Mutating a minibinder against the transcriptional regulator PadR

The target is the PadR family transcriptional regulator PadR: MTSSHDPQLLKGVLSLLLLRLLAERESYGYEVVQRLHETGFVDVLEGTVYPALARLEREGRLATRLVPSPSGPARKYYRLTPDGHRYLRTATDTWNRHVDGVNAVLRRPLPNDPEGTPT

The starting minibinder is: DDDDDEDDEEEFLKLYQKYYEKFEKAKNDPNGLKKLLKVLEKQAKEVKDEELKDALKALITQLSDRIAVYFEEEEE

Co-folded model of the target and the binder:
Amino acid sequence: MTSSHDPQLLKGVLSLLLLRLLAERESYGYEVVQRLHETGFVDVLEGTVYPALARLEREGRLATRLVPSPSGPARKYYRLTPDGHRYLRTATDTWNRHVDGVNAVLRRPLPNDPEGTPT
Amino acid sequence: DDDDDEDDEEEFLKLYQKYYEKFEKAKNDPNGLKKLLKVLEKQAKEVKDEELKDALKALITQLSDRIAVYFEEEEE
């Protein structure tokens, strides 16, 4: 499976991807990274994901809870707050509109010249 | 004019990289990771710069998760 990343494009959508994955199922940070990799974003580093999760929590879009671990420190699980869900919906709609606009341009047939050659 | 914000950013990057290097060296040593975790938790309480504090908290969470996963993988 090839990497699907463009570093600039990924930077613009990482928060959207994290919020979407966490809306589907709460997770702790290590698991979120694994889930991103399974979706095809295999070059996303833990060092990139954990600061993004912390920022989303500080901004009030994620809430956390600590889950005890048998042998190690407790795991911090993330879930969306109500504001996080609102942001996810708005950002998804915005993304889809932009994709539709880009695709409308990209789907246009390129000019060909068989009719132009009669001259 | 002297811009203290730029000096704080350089100090922040040096501190973050220092602890990340220690994490990488100890990633297969769970006792070493636990000691590093305690150091980071103390450091994060003492730091006043909110951006550095947030970065240290993110590293603390990453380290904590690695310790938990390490013990699960060692359970066979």

Every structure and every effect on binding described here is a computational prediction, not a measurement.

Q: Gln62, in helix 3 of the binder, hydrogen-bonds to target Glu46 and lies against Glu46 and Tyr50. If Gln62Leu were made, would you predict a stronger or weaker binder?

A: Stronger, by prediction, and this mutant becomes the current lead. Leucine gives up the hydrogen bond but keeps both neighbours, while binder Tyr16 gains a hydrogen bond to the backbone of target Gly47 and a contact with Pro51. Nonpolar packing probably matters more here than glutamine's polar bond.

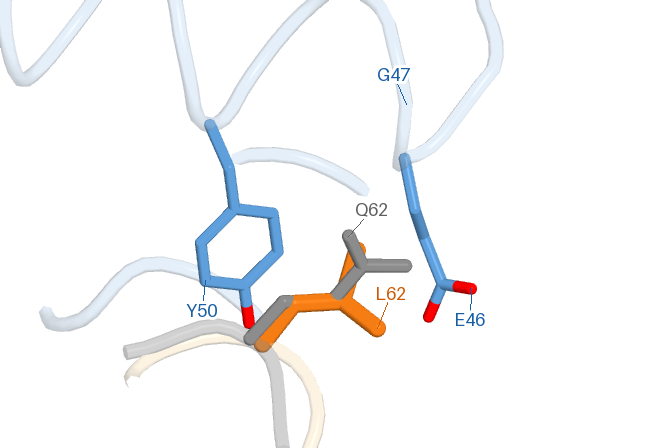
Gln62Leu, with the old side chain gray, the new one orange, and target Glu46, Gly47 and Tyr50 blue. Only one of the repeated predictions is pictured each time, with dashes for its possible hydrogen bonds; a bond that most other predictions lack is treated as absent in the text.

Q: Binder Phe23, in helix 1, grazes target Glu46. In helix 3, Arg66 rests on target Tyr30 and forms a salt bridge with Glu46, and binder Ala68 touches target Pro73. Is weaker binding predicted for Phe23Val, Arg66Lys and Ala68Val together?

A: No, comparable binding is predicted, and the lead stays. The pose shifts: Val23 makes no stable contact, Lys66 keeps only the salt bridge, and Val68 adds target Arg75. Gains and losses may cancel.

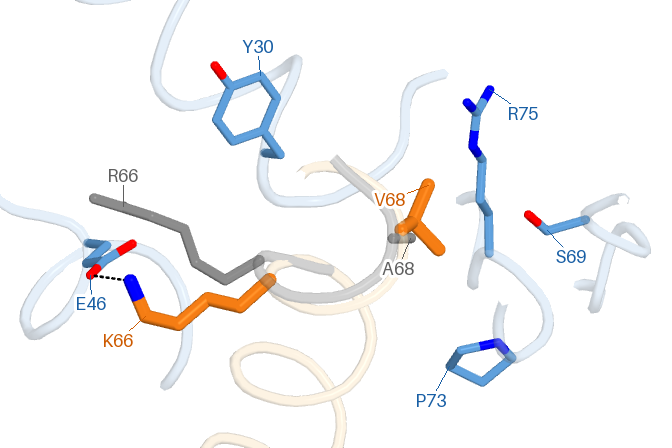
Ala68Val and Arg66Lys with target Tyr30, Glu46, Pro73 and Arg75.

Q: Binder Asp65, in helix 3, sits against target Tyr28 and Tyr50 and hydrogen-bonds to the latter. Is Asp65Glu predicted to be favourable or unfavourable for binding?

A: Strongly unfavourable in the prediction, so it is dropped. Glutamate keeps those contacts and adds hydrogen bonds to the target backbone at Gly29, Tyr30 and Lys76, so the contacts do not explain the loss. The longer side chain may fit poorly.

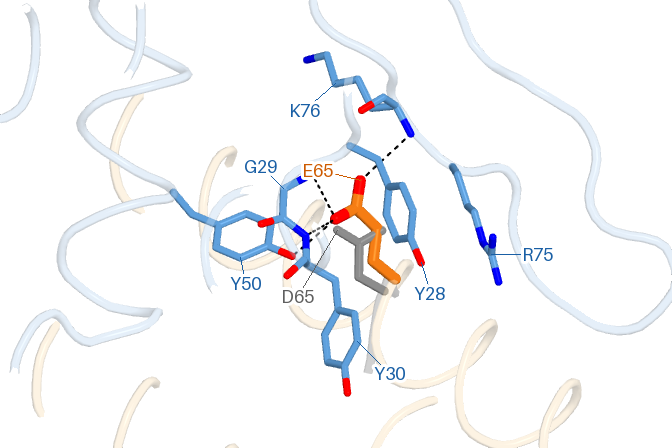
Asp65Glu with target Tyr28, Gly29, Tyr30, Tyr50 and Lys76.

Q: In binder helix 3, Ser64 and Ala68 touch target Pro73, while Arg66 engages target Tyr30 and Glu46. Is predicted binding enhanced by Ser64Val, Arg66Leu and Ala68Thr?

A: No, it is predicted to be greatly diminished, and the lead stands. Val64 still meets target Pro73, Thr68 only brushes target Arg75, and Leu66 keeps target Tyr30 but cannot form the salt bridge. Binder Tyr16 and Tyr20 also lose contacts with target Gly47. The missing charge pair is a plausible cause, though it is not isolated.

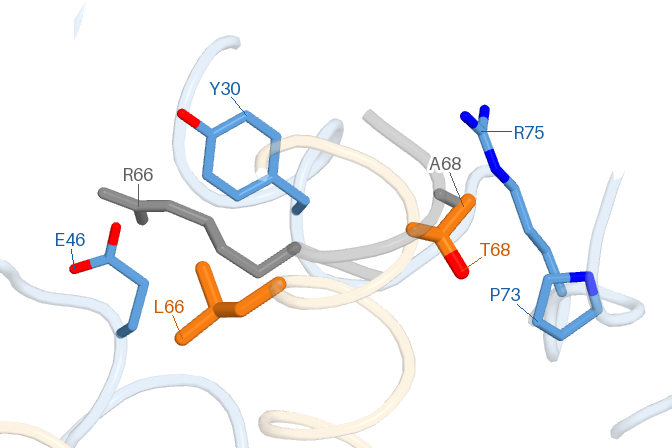
Arg66Leu and Ala68Thr with target Tyr30, Glu46, Pro73 and Arg75.

Q: Binder Asp54, in helix 3, forms a salt bridge with target Arg58. Could Asp54Glu boost the predicted affinity?

A: Yes, a boost is predicted, and this mutant becomes the current lead. Glutamate keeps the bridge and also lies against target Ala54 and Arg58. Its extra methylene seems to add packing without sacrificing charge.

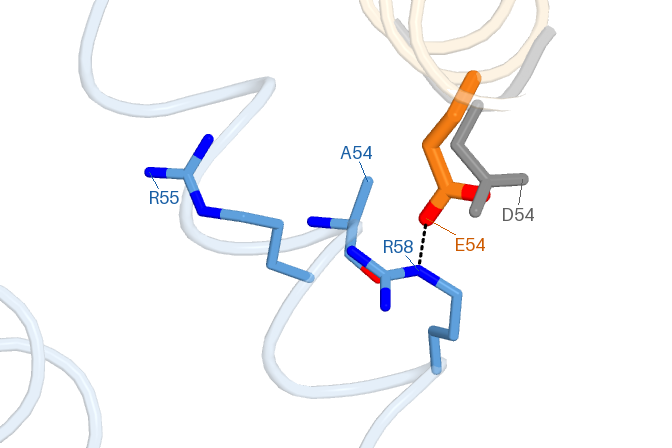
Asp54Glu with target Ala54, Arg55 and Arg58.

Q: Binder Leu13, in helix 1, has no stable target contact, and Ala58, in helix 3, touches target Tyr50 and Pro51. With Leu13Met and Ala58Leu, would you expect a stronger or weaker binder?

A: Weaker, as modelled, so the pair is not kept. Met13 stays off the target. Leu58 additionally reaches target Ala54, but binder Glu54 loses its bridge to target Arg58. That loss may contribute, though neither mutation can be blamed alone.

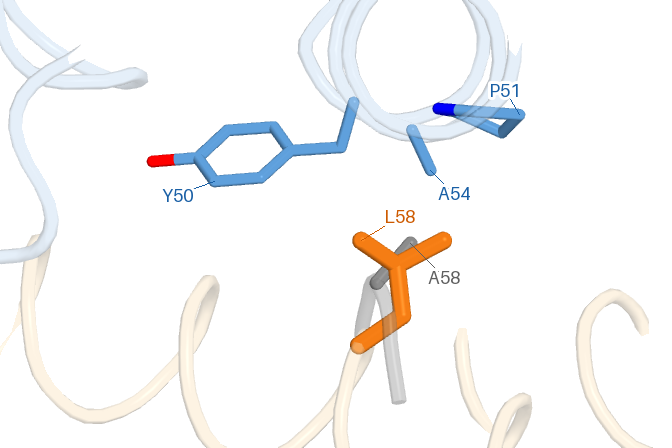
Ala58Leu with target Tyr50, Pro51 and Ala54.

Q: Along binder helix 3, Asp65 contacts target Tyr28 and Tyr50, Ala68 touches target Arg75, and Phe71 touches target Ser71. Is a mutant with Asp65Met, Ala68Val and Phe71Tyr predicted to bind less well than the current lead?

A: Yes, much weaker binding is predicted, and it is discarded. Val68 adds target Pro73 and Tyr71 keeps target Ser71. Met65 lies against both target tyrosines and Arg75 but loses the hydrogen bond to Tyr50. Taken with Asp65Glu, this suggests a need for aspartate's short, polar side chain.

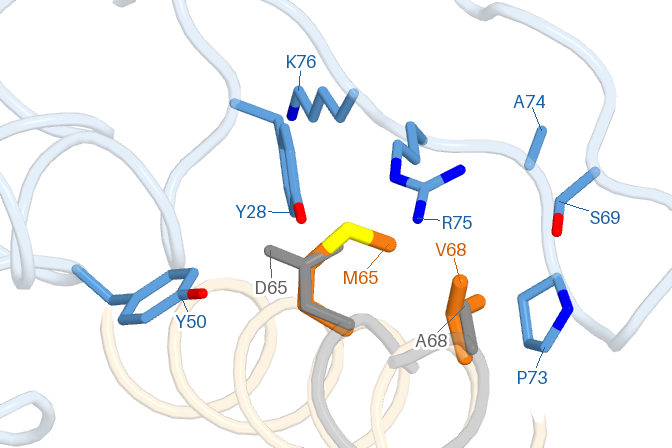
Asp65Met and Ala68Val with target Tyr28, Tyr50, Pro73 and Arg75.

Q: Binder Tyr16, in helix 1, hydrogen-bonds to the backbone of target Gly47. Binder Ala58 touches target Tyr50 and Pro51, and binder Phe71 meets target Ser71. Are Tyr16Trp, Ala58Leu and Phe71Lys together predicted to be favourable or unfavourable?

A: Favourable, by prediction, and all three enter the current lead. Trp16 keeps the hydrogen bond and spreads over target Gly47, Tyr50 and Pro51. Leu58 adds target Ala54, Lys71 adds target Gly72, and binder Glu9 replaces Glu54 as the partner of target Arg58. The indole, a broad ring with a hydrogen-bond donor, is a plausible contributor, but the gain belongs to the set.

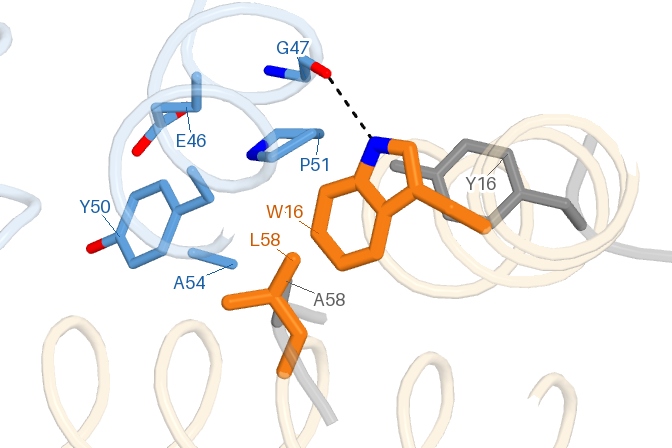
Tyr16Trp and Ala58Leu with target Gly47, Tyr50, Pro51 and Ala54.

Q: In binder helix 3, Lys57 has no lasting target contact, and Ala68 now only skims target Ser69, Ser71, Pro73 and Arg75. Is predicted binding enhanced by Lys57Glu with Ala68Phe?

A: Yes, enhancement is predicted, making this the current lead. Phe68 settles against target Tyr28, Ser69 and Arg75, apparently filling space that alanine leaves empty. Binder Glu54 regains its bridge to target Arg58, while binder Glu72 loses its bridge to target Arg75. Glu57 makes no stable contact, though an indirect effect is possible.

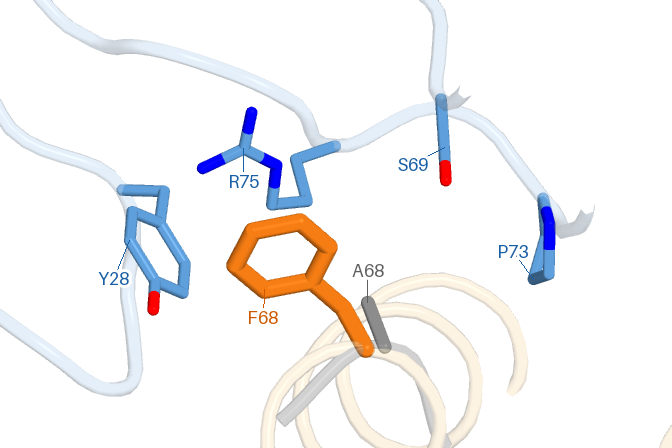
Ala68Phe with target Tyr28, Ser69, Pro73 and Arg75.

Q: Binder Leu62 rests against target Tyr50. Could Leu62Tyr raise the predicted affinity?

A: No, a sharp reduction is predicted, and leucine stays. Tyrosine adds target Tyr30 and Glu46, but binder Trp16 loses its hydrogen bond and its packing against target Tyr50 and Pro51. The larger ring probably disturbs the seating of helix 1.

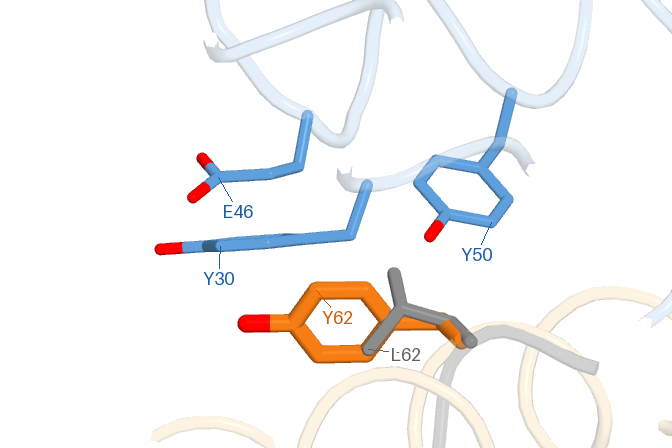
Leu62Tyr with target Tyr30, Glu46 and Tyr50.

Q: Binder Tyr20, in helix 1, covers target Glu46 and Gly47 and hydrogen-bonds to the Gly47 backbone. Binder Phe68 touches target Tyr28, Ser69 and Arg75. Would you predict a stronger or weaker binder from Tyr20Arg with Phe68His?

A: A weaker one is predicted, and the lead is unchanged. Arg20 leaves the interface, and binder Trp16 loses its hydrogen bond and much of its packing. His68 trades target Tyr28 and Ser69 for Gly72 and Pro73, bonding to the Pro73 backbone. Lost aromatic packing at either site could be responsible.

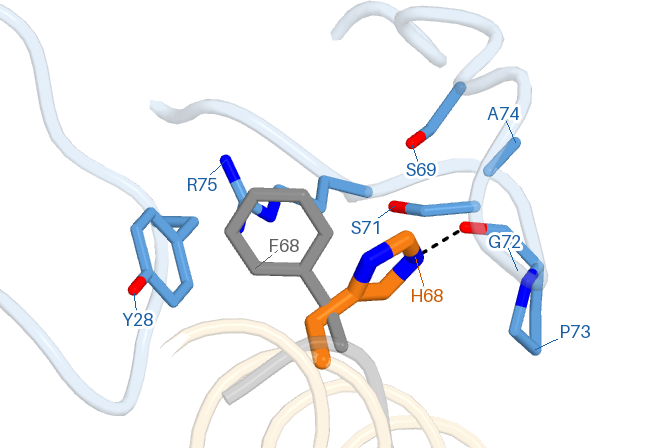
Phe68His with target Tyr28, Ser69, Gly72, Pro73 and Arg75.

Q: Binder Lys35, in helix 2, makes no stable contact with the target. Is Lys35Asn predicted to bind less well than the current lead?

A: No, comparable binding is predicted, and the mutation is not adopted. Asparagine also stays clear of the target, which probably explains the indifference.

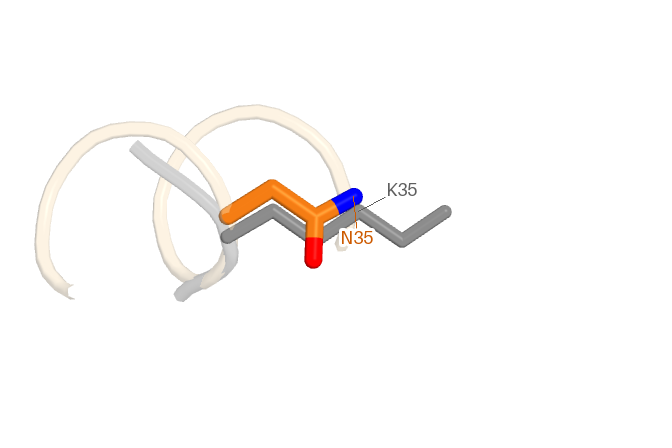
Lys35Asn, with no target residue near enough to draw.

Q: Binder Leu37, in helix 2, and Ser64, in helix 3, both touch target Pro73. Is Leu37Phe with Ser64Ala predicted to be favourable or unfavourable?

A: Neither; the prediction looks neutral, so the lead stays. Both new residues still meet that proline, which seems to tolerate different partners. Binder Asp65 gains hydrogen bonds to the target backbone at Gly29 and Tyr30, while binder Lys71 loses one to target Ser71.

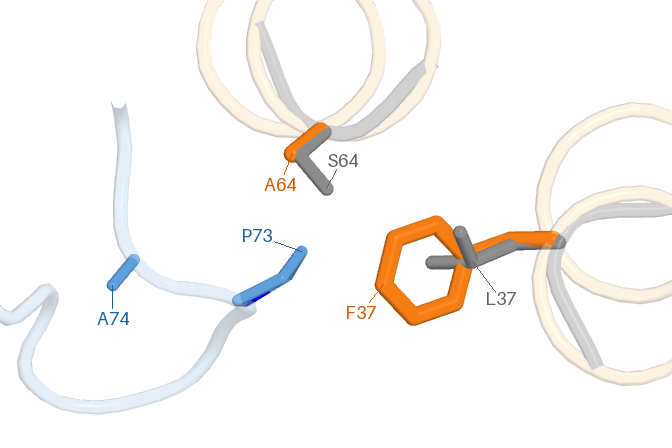
Ser64Ala and Leu37Phe with target Pro73 and Ala74.

Q: Binder Tyr19, in helix 1, has no consistent partner on the target. Is predicted binding enhanced by Tyr19Leu?

A: No, it is predicted to be essentially unaltered, and tyrosine is retained. Leucine finds no partner either, so the ring here appears dispensable for the interface.

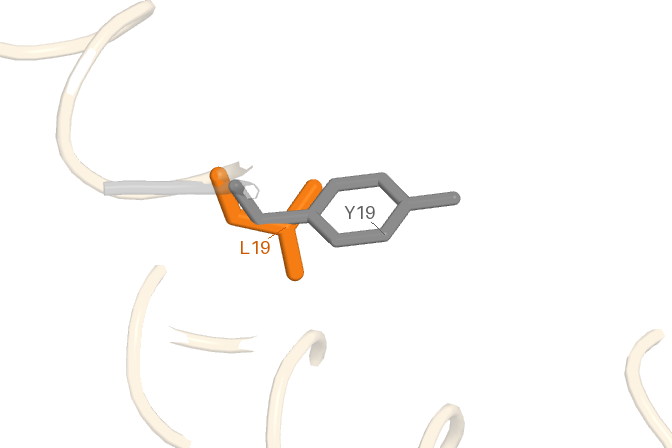
Tyr19Leu, with no target residue within drawing range.

Q: Binder Glu21, in helix 1, lies off the interface, and binder Leu37 touches target Pro73. Could Glu21Ala with Leu37Phe boost the predicted affinity?

A: No, computed binding stays level, and the lead holds. Ala21 remains out of contact and Phe37 keeps the proline, so the swaps seem to add little. Binder Phe12 slips off target Pro51 at no evident cost.

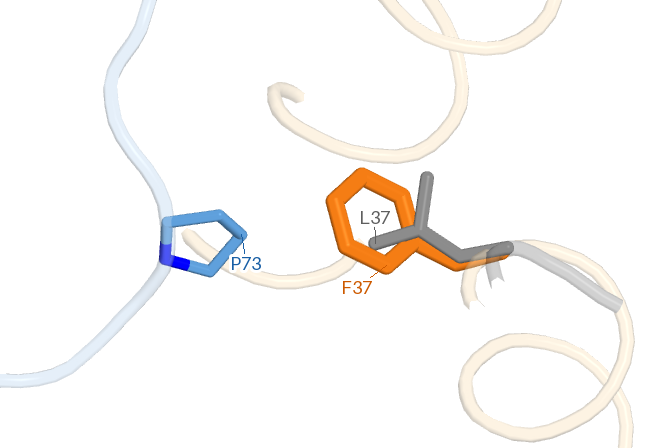
Leu37Phe with target Pro73.

Q: Binder Gly32, in helix 2, does not engage the target. If Gly32Lys were made, would you expect a stronger or weaker binder?

A: Neither; predicted binding is comparable, and glycine stays. Lysine makes no stable target contact. Binder Glu9 gains a salt bridge to target Arg55, which apparently counts for little.

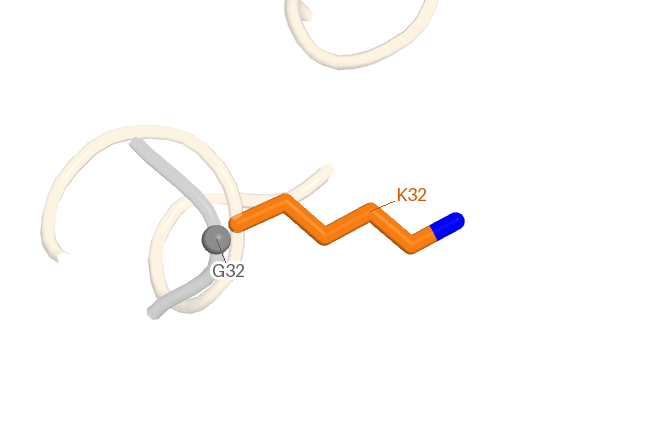
Gly32Lys, with no target residue close enough to show.

Q: Binder Phe12, in helix 1, lies against target Pro51. Is Phe12Ile predicted to bind less well than the current lead?

A: Yes, far weaker binding is predicted, so phenylalanine stays. Isoleucine has no stable target contact, and binder Trp16 loses its hydrogen bond to target Gly47. Because the Pro51 contact disappears harmlessly in the Glu21Ala and Leu37Phe mutant, the ring may matter more for supporting Trp16.

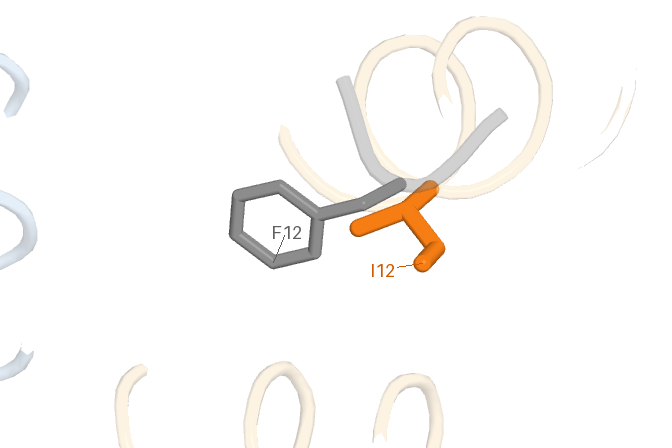
Phe12Ile, with the old binder laid onto the new pose and no target residue near enough to draw.

Q: Binder Leu13 grazes target Pro51. In binder helix 2, Pro30 is off the interface and Leu37 touches target Pro73. Are Leu13Met, Pro30Leu and Leu37Phe together predicted to be favourable or unfavourable?

A: Neither; they are modelled as neutral and are not carried forward. Leu30 stays out of contact and Phe37 keeps its partner. Met13 settles on target Pro51 as binder Phe12 leaves it, perhaps an even exchange.

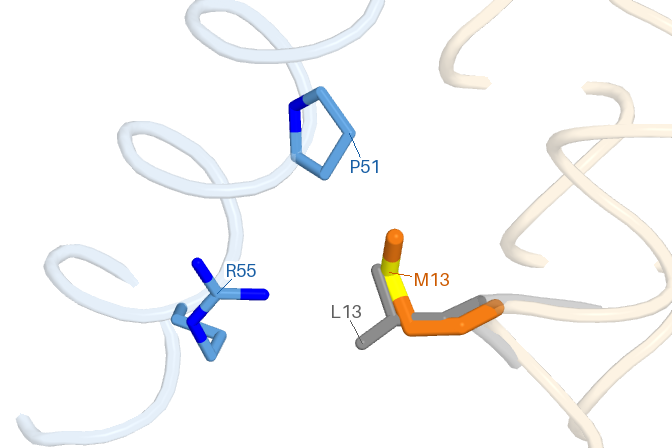
Leu13Met with target Pro51 and Arg55.

Q: On the binder, Phe23 touches target Glu46, Leu62 touches target Tyr50, and Phe68 meets target Tyr28, Ser69 and Arg75. Is predicted binding enhanced by Phe23Lys, Leu62Met and Phe68Trp?

A: No, it is predicted to fall steeply, and the mutant is set aside. Lys23 loses contact, Met62 adds target Glu46, and Trp68 gives up target Tyr28 while bonding to the backbone of target Pro73. Binder Trp16 again loses its hydrogen bond and its hold on target Tyr50 and Pro51, a likely cause that cannot be traced to one mutation.

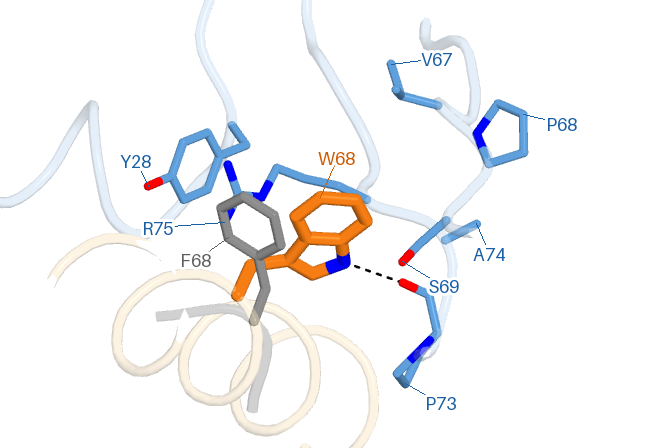
Phe68Trp with target Tyr28, Ser69, Pro73 and Arg75.

The best design overall carries Tyr16Trp, Asp54Glu, Lys57Glu, Ala58Leu, Gln62Leu, Ala68Phe and Phe71Lys. It has a confidently modelled interface and is predicted to bind far better than the start.

Its sequence is: DDDDDEDDEEEFLKLWQKYYEKFEKAKNDPNGLKKLLKVLEKQAKEVKDEELKEALELLITLLSDRIFVYKEEEEE

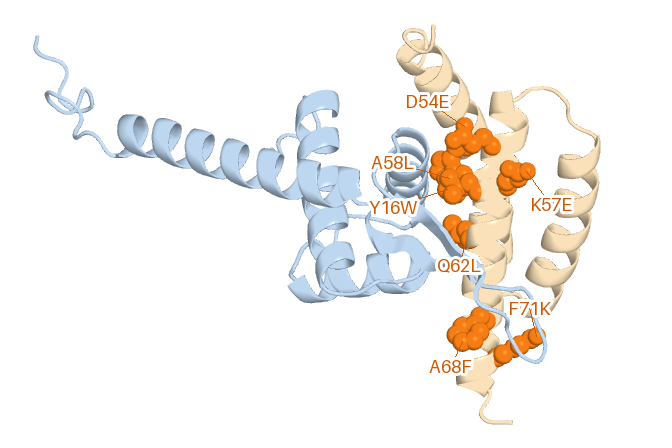
The final complex, with the target pale blue, the binder pale orange, and side chains that differ from the start as orange spheres.

Against this target, the predictions favour an interface carried by binder helices 1 and 3. On helix 1 they favour aromatic residues at 12, 16 and 20, covering target Gly47, Tyr50 and Pro51, with Trp16 and Tyr20 hydrogen-bonding to the Gly47 backbone. On helix 3, single mutations support glutamate at 54 facing target Arg58, leucine at 62 against target Tyr50, and aspartate at 65 bonding to that same tyrosine. Binder Leu58, a positive residue at 66 facing target Glu46, and binder Phe68 beside target Tyr28 and Arg75 also appear suitable, though that evidence comes from combined mutations.

The predictions are largely indifferent to the changes tried at binder positions 19, 21, 30, 32, 35 and 37. They disfavour lengthening Asp65, placing tyrosine at 62, replacing Phe12 with isoleucine, and changes that unseat Trp16, even when new contacts appear elsewhere.